Scientist: The target is a putative acetyltransferase from Sinomicrobium: MKDTYVVVSAEEEDFDEIVEVWEASVRATHHFLKEEDIGFFRPLIRSTYLKMLDVRVIKGQDDSILAFTGISGSSIEMLFIHPDTRGTGLGKKLLNYAIAEAGAFRVDVNEANFQARGFYEYMGFKVTGRSELDSTGKPYPILHMELNSMKHTYTTHS

The starting design is a 94-residue minibinder: MTIEEIKEYRKEIKKEAEKGNYPKVMEIIKKVLEELDDSDVEDKKYIARFMRLIFLVLRALQKIGNEEAQEIAEEILRYLLSKGLLGNFFGLNI

Here is the predicted structure of the unmutated complex.
Amino acid sequence: MKDTYVVVSAEEEDFDEIVEVWEASVRATHHFLKEEDIGFFRPLIRSTYLKMLDVRVIKGQDDSILAFTGISGSSIEMLFIHPDTRGTGLGKKLLNYAIAEAGAFRVDVNEANFQARGFYEYMGFKVTGRSELDSTGKPYPILHMELNSMKHTYTTHS
Amino acid sequence: MTIEEIKEYRKEIKKEAEKGNYPKVMEIIKKVLEELDDSDVEDKKYIARFMRLIFLVLRALQKIGNEEAQEIAEEILRYLLSKGLLGNFFGLNI
Repeated sequence: MKDTYVVVSAEEEDFDEIVEVWEASVRATHHFLKEEDIGFFRPLIRSTYLKMLDVRVIKGQDDSILAFTGISGSSIEMLFIHPDTRGTGLGKKLLNYAIAEAGAFRVDVNEANFQARGFYEYMGFKVTGRSELDSTGKPYPILHMELNSMKHTYTTHS
Repeated sequence: MTIEEIKEYRKEIKKEAEKGNYPKVMEIIKKVLEELDDSDVEDKKYIARFMRLIFLVLRALQKIGNEEAQEIAEEILRYLLSKGLLGNFFGLNI
């Protein structure tokens, strides 16, 4: 049986499950985060950060949340895929929706995250800048990426 | 805002945080974040180190955990989001 994935706006009652997706994803992919860091970030994301973003989700047939993105203005602030559903095209669906419906065109990616960099380049983003230190001041360079507007015929506003 | 001003604000934040004066820390953070939009700061390492200090302040406020500390942390997060600085912090992107 083939699932059809639809992107919908999140409601506040979704936020607990969204945070579970965030936690599961970072535990699978961000092994450098300490348990103390996850414990610190989790309540701030739940109580405050998600409310500041335009949050979109993809739900499975059982109504579980498989992936989400959080957008602020033209910037993709969060994009997370539950690790059990990676490789199923959910990231592409979320990003296409963010571009087409929300006008998002900017994202930051760790330079060493070759999978994420390759994904955004495949989707038409280009590196436009580089910071030598990450936002916490550690020597983990960040690539600043922007969508090539020639592939999407729209005007962005700041 | 100049690199030298950023260095001085970092020192002030550390001093006030050591005293436990987080309302003052928040005032300084807000001032610096508002002025960064108007700054031509060429040494990105100092900006990144300032942001690192802000994140350490957020960790300290979380450990305190009372209502006032939570309100200050929330206000800091709101300012960081307004500057486009939170996405990478939470381990964003696939």

Where do they meet?

Colleague: The binder's third, fourth and fifth helices and its tail cover a largely hydrophobic helical stretch of the target, including Phe40, Phe41, Thr48, Tyr49 and Met52, and reach a target loop around Thr136. All structures and binding effects here are computed rather than measured, resting on how a structure prediction model judges the interface.

Scientist: What happens with Phe89Leu in helix 5 and Phe90Leu just after it?

Colleague: Predicted affinity holds level, so the starting design remains the incumbent, our best so far. Both leucines keep touching target Phe41. Position 89 trades target Phe40 and Thr136 for Tyr49, while 90 loses Ile45, Tyr49 and a backbone hydrogen bond to Trp22. Smaller hydrophobic residues seem tolerable here.

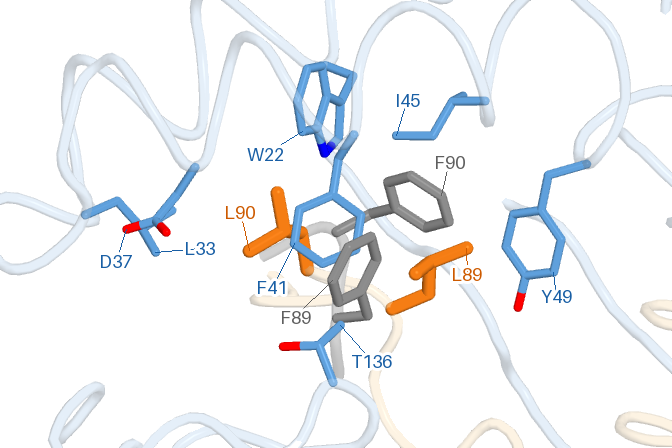
Phe89Leu and Phe90Leu, with old side chains gray, new ones orange and target residues, including Trp22, Phe41 and Tyr49, blue. In every panel, a dashed line is a polar contact in that particular model; some don't hold up in repeat predictions, and the text doesn't count them.

Scientist: And Arg52Glu in helix 3, Asn88Gln in helix 5 and Leu92Gly in the tail?

Colleague: The predicted effect is neutral, and none is kept. Glu52 removes a positive charge near target Lys138 but makes little contact. Gln88 rests on target Ile142 as asparagine does, and position 92 stays marginal.

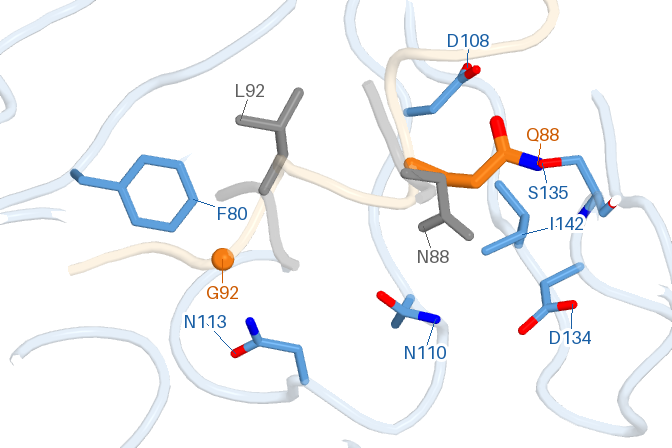
Leu92Gly and Asn88Gln, with target Phe80, Asn113 and Ile142.

Scientist: What about Asn93Met in the tail?

Colleague: The model sees no real difference, so the incumbent stays. Asparagine's hydrogen bonds to target Tyr120 and the Asp108 backbone give way to a backbone bond with His30, suggesting they are replaceable.

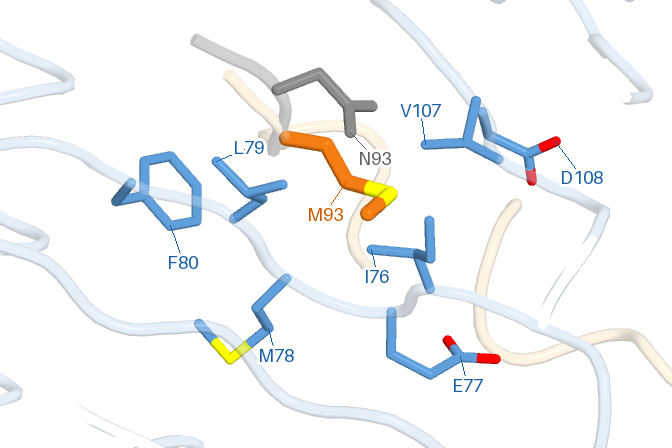
Asn93Met, with target Leu79, Phe80 and Asp108.

Scientist: How do Gln62Leu in helix 3 and Leu77Met in helix 4 fare?

Colleague: Predicted affinity rises, making this mutant the incumbent. Leu62 keeps target Pro43 and adds Leu44. Position 77, previously without a steady partner, now reaches target Thr48, Tyr49 and Met52. Covering more hydrophobic surface probably helps, though neither swap can be credited separately.

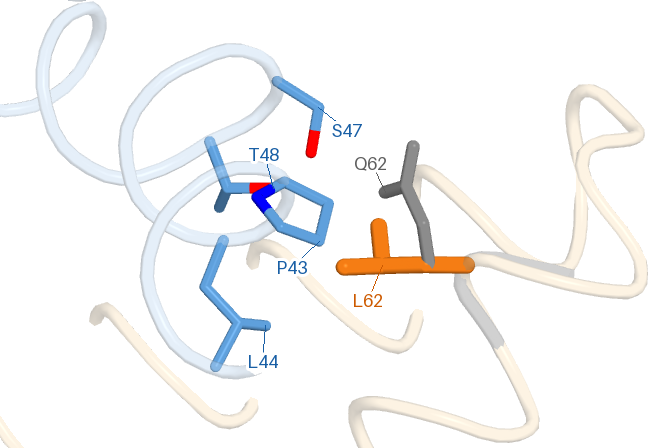
Gln62Leu near target Pro43 and Leu44, with the old binder laid onto the new pose.

Scientist: What does Ala48Gln in helix 3 do?

Colleague: It leaves predicted binding about the same and is not kept. Glutamine lies against target Leu133 and Gly137, which alanine only grazes, while binder Phe89 loses target Leu44.

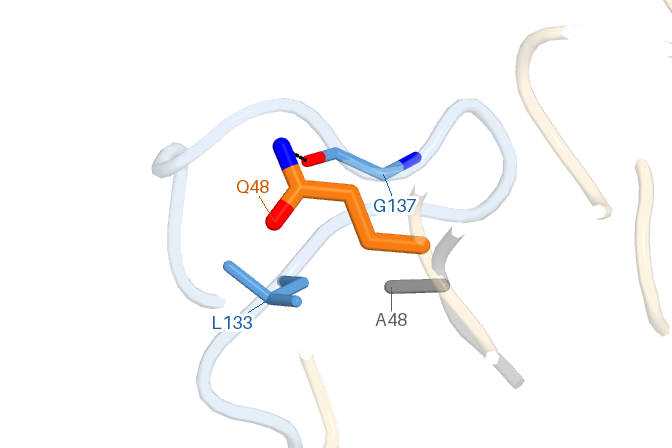
Ala48Gln, with target Leu133 and Gly137.

Scientist: And Arg78Leu with Leu81Arg, both in helix 4?

Colleague: That mutant is predicted to bind worse and is dropped. In the incumbent, both positions touch target Met52, and Leu81 also meets target Ser72 and Glu77. The mutant cannot be placed reliably, so its contacts offer no explanation.

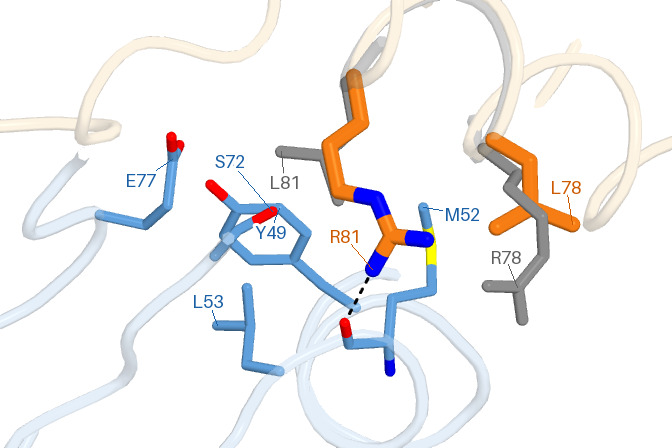
Arg78Leu and Leu81Arg, with target Met52, Ser72 and Glu77.

Scientist: What about Ala73Ile in helix 4?

Colleague: The predicted effect is positive, and the swap joins the incumbent. Isoleucine settles against target Thr48, which alanine hardly reaches, and binder Leu58 and Leu62 gain contact with target Phe40. The larger side chain plausibly fills a gap and helps seat the neighboring helix.

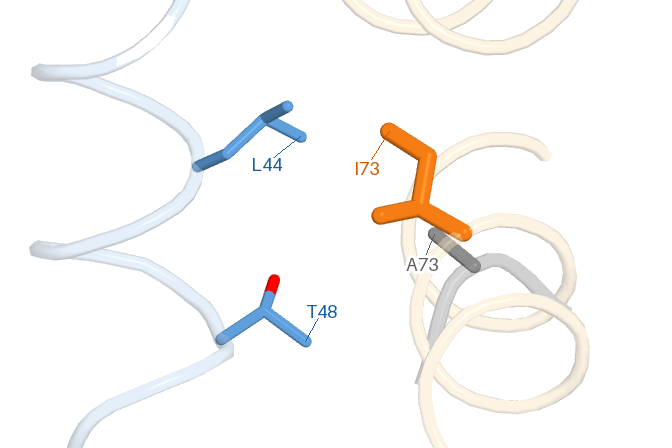
Ala73Ile, with target Leu44 and Thr48.

Scientist: How about Arg52Leu, Leu62Ala and Phe89Leu together?

Colleague: Predicted affinity falls sharply, so the incumbent stands. Ala62 loses target Phe40, Pro43 and Leu44. Leu89 gives up target Phe40, Phe41 and Leu44, and Leu52 reaches Phe40 but forfeits a hydrogen bond to the target's Gly137 backbone. Thinner hydrophobic packing is a likely cause, but the swaps cannot be separated.

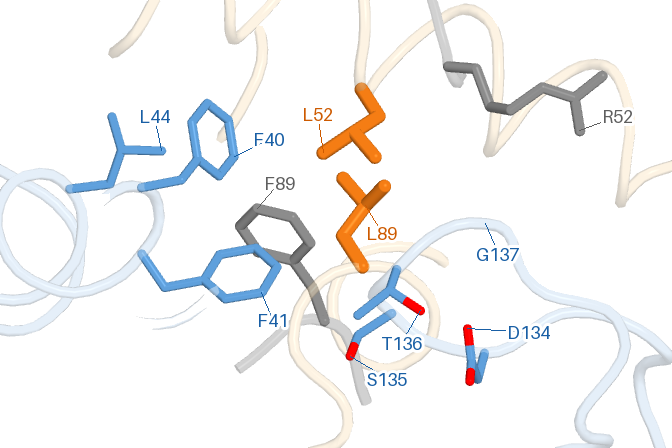
Phe89Leu and Arg52Leu, with target Phe40, Phe41, Thr136 and Gly137.

Scientist: And Leu81Arg alone?

Colleague: It is less likely to bind, by the model, so leucine stays. Arginine still touches target Met52 and hydrogen-bonds to its backbone, but loses Ser72 and Glu77. A long, charged side chain apparently fits less well, even with a target glutamate nearby.

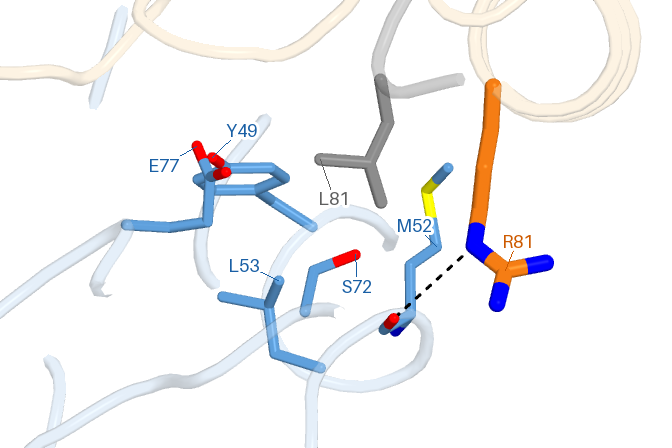
Leu81Arg, with target Met52, Ser72 and Glu77.

Scientist: What comes of Arg59Gln in helix 3?

Colleague: Predicted affinity is essentially unchanged, as is the incumbent. Position 59 shifts from target Phe40 to Leu44. Binder Arg52 gains a salt bridge to target Asp37, while binder Phe55 leaves the target loop, so gains and losses may cancel.

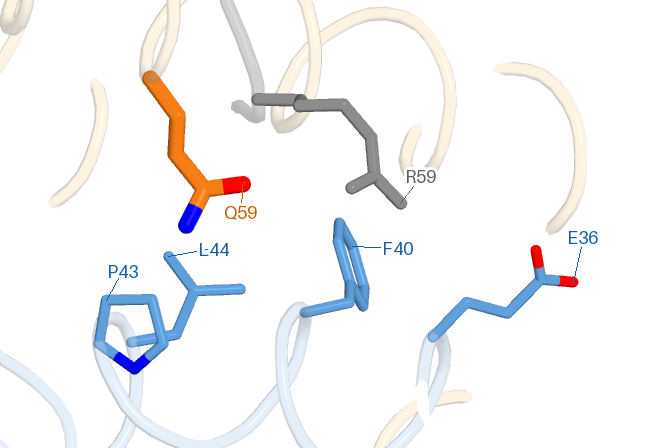
Arg59Gln, with target Glu36, Phe40 and Leu44.

Scientist: And Glu74Asp in helix 4?

Colleague: The predicted effect is negative, so glutamate stays. The shorter aspartate hydrogen-bonds to target Thr48 instead of lying against it. Contacts elsewhere shift much as in the neutral Arg59Gln mutant, so the cost may lie in the lost packing at Thr48.

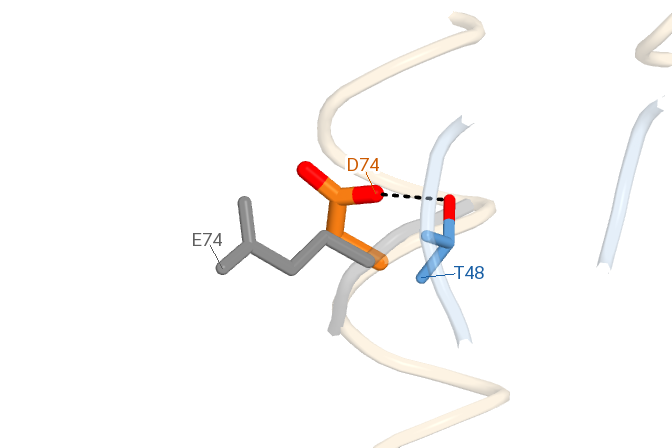
Glu74Asp, with target Thr48.

Scientist: What does Lys44Asn in helix 3 do?

Colleague: This mutant is predicted to bind far better and becomes the incumbent. Lysine has no stable partner, asparagine only brushes target Leu133, and binder Met51 gains target Ser135. These modest changes don't explain so large an effect.

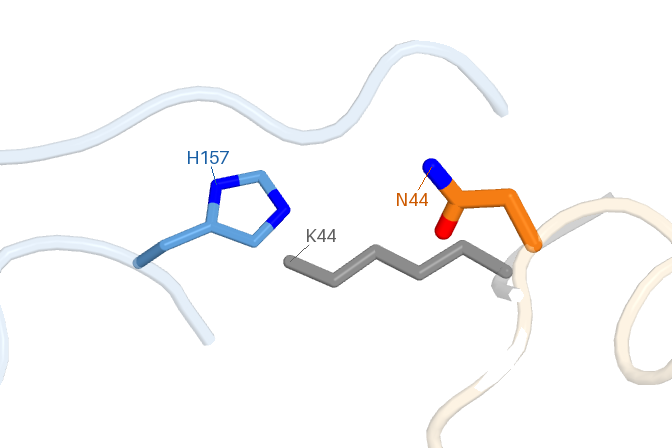
Lys44Asn, with target His157.

Scientist: How does Leu58Ile, also in helix 3, fare?

Colleague: Predicted affinity falls, and the swap is discarded. Isoleucine keeps target Phe40 and adds Leu44, but binder Asn88 loses its hydrogen bond to target Ser135. Branching closer to the backbone may nudge the binder out of position.

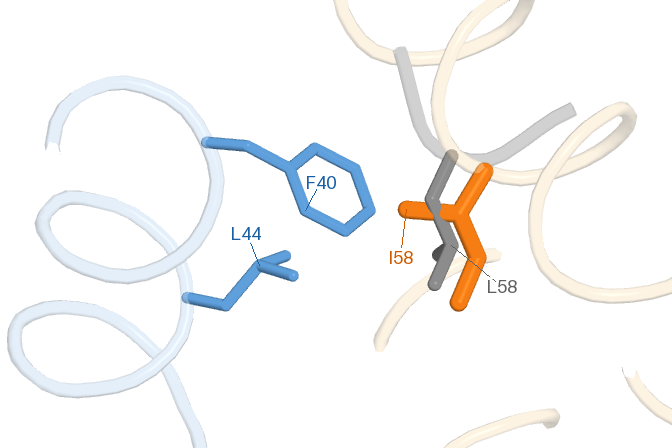
Leu58Ile, with target Phe40 and Leu44.

Scientist: What about Leu62Val with Glu74Leu?

Colleague: By the model, it is far less likely to bind, so neither is kept. Val62 retains leucine's partners, and Leu74 adds target Met52 to Thr48, but binder Gln70 loses its hydrogen bond to that threonine. That loss or valine's shorter reach could matter, though the contacts don't clearly account for the size of the drop.

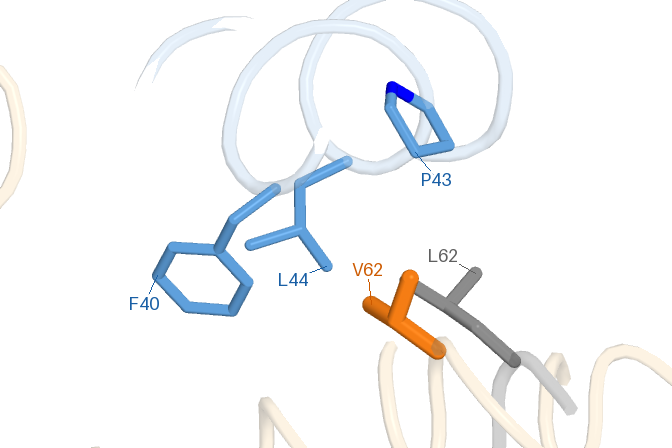
Leu62Val, with target Phe40, Pro43 and Leu44.

Scientist: And Ile47Phe in helix 3, with Asn88Gln and Phe89Met?

Colleague: Predicted affinity rises, and all three enter the incumbent. Phe47 covers target Leu133, Ser135 and Gly137, whereas isoleucine has no lasting contact. Gln88 keeps target Ile142 and now hydrogen-bonds to Asp108 and the Ser135 backbone. Met89 trades target Phe41 and Leu44 for a backbone bond to Ser135. A closer fit to the loop may explain the gain, but no swap is isolated, and Asn88Gln also appears in a neutral mutant.

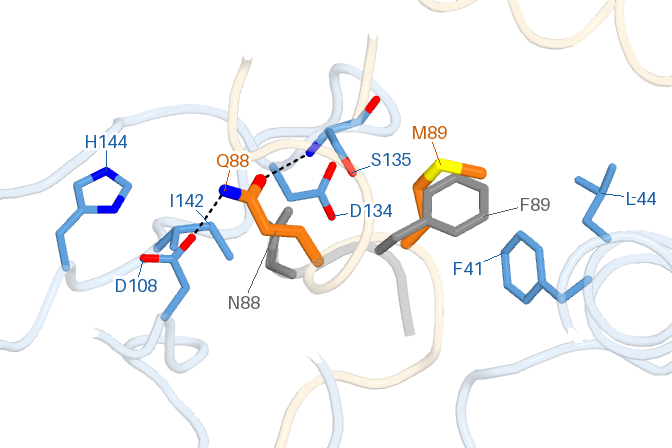
Asn88Gln and Phe89Met, with target Phe41, Asp108, Ser135 and Ile142.

Scientist: Which design is best overall?

Colleague: This incumbent, predicted to bind far better than the start. It carries Lys44Asn, Ile47Phe, Gln62Leu, Ala73Ile, Leu77Met, Asn88Gln and Phe89Met.

Its sequence is: MTIEEIKEYRKEIKKEAEKGNYPKVMEIIKKVLEELDDSDVEDNKYFARFMRLIFLVLRALLKIGNEEAQEIIEEIMRYLLSKGLLGQMFGLNI

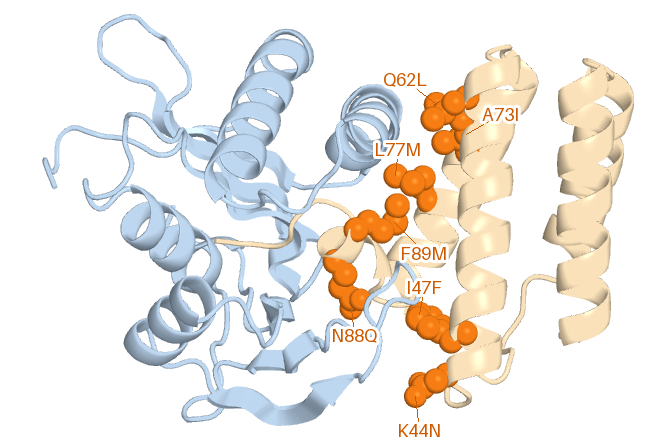
The final complex, with the target pale blue, the binder pale orange and side chains that differ from the start as orange spheres.

Scientist: So what does this target want from a binder?

Colleague: The predictions favor substantial hydrophobic side chains over the target's Phe40 to Met52 stretch: binder Leu58, Ile73 and Leu81, plus Leu62 and Met77 as a pair, with Glu74 and Gln70 meeting target Thr48. At the target loop around Ser135, they favor small, neutral asparagine at binder position 44, and the combination of aromatic Phe47, hydrogen-bonding Gln88 and flexible Met89.

They disfavor arginine at binder position 81, aspartate at 74, isoleucine at 58 and both combinations that shrink Leu62. An added hydrogen bond or hydrophobic contact is no guarantee of higher predicted affinity when existing contacts are lost along the way.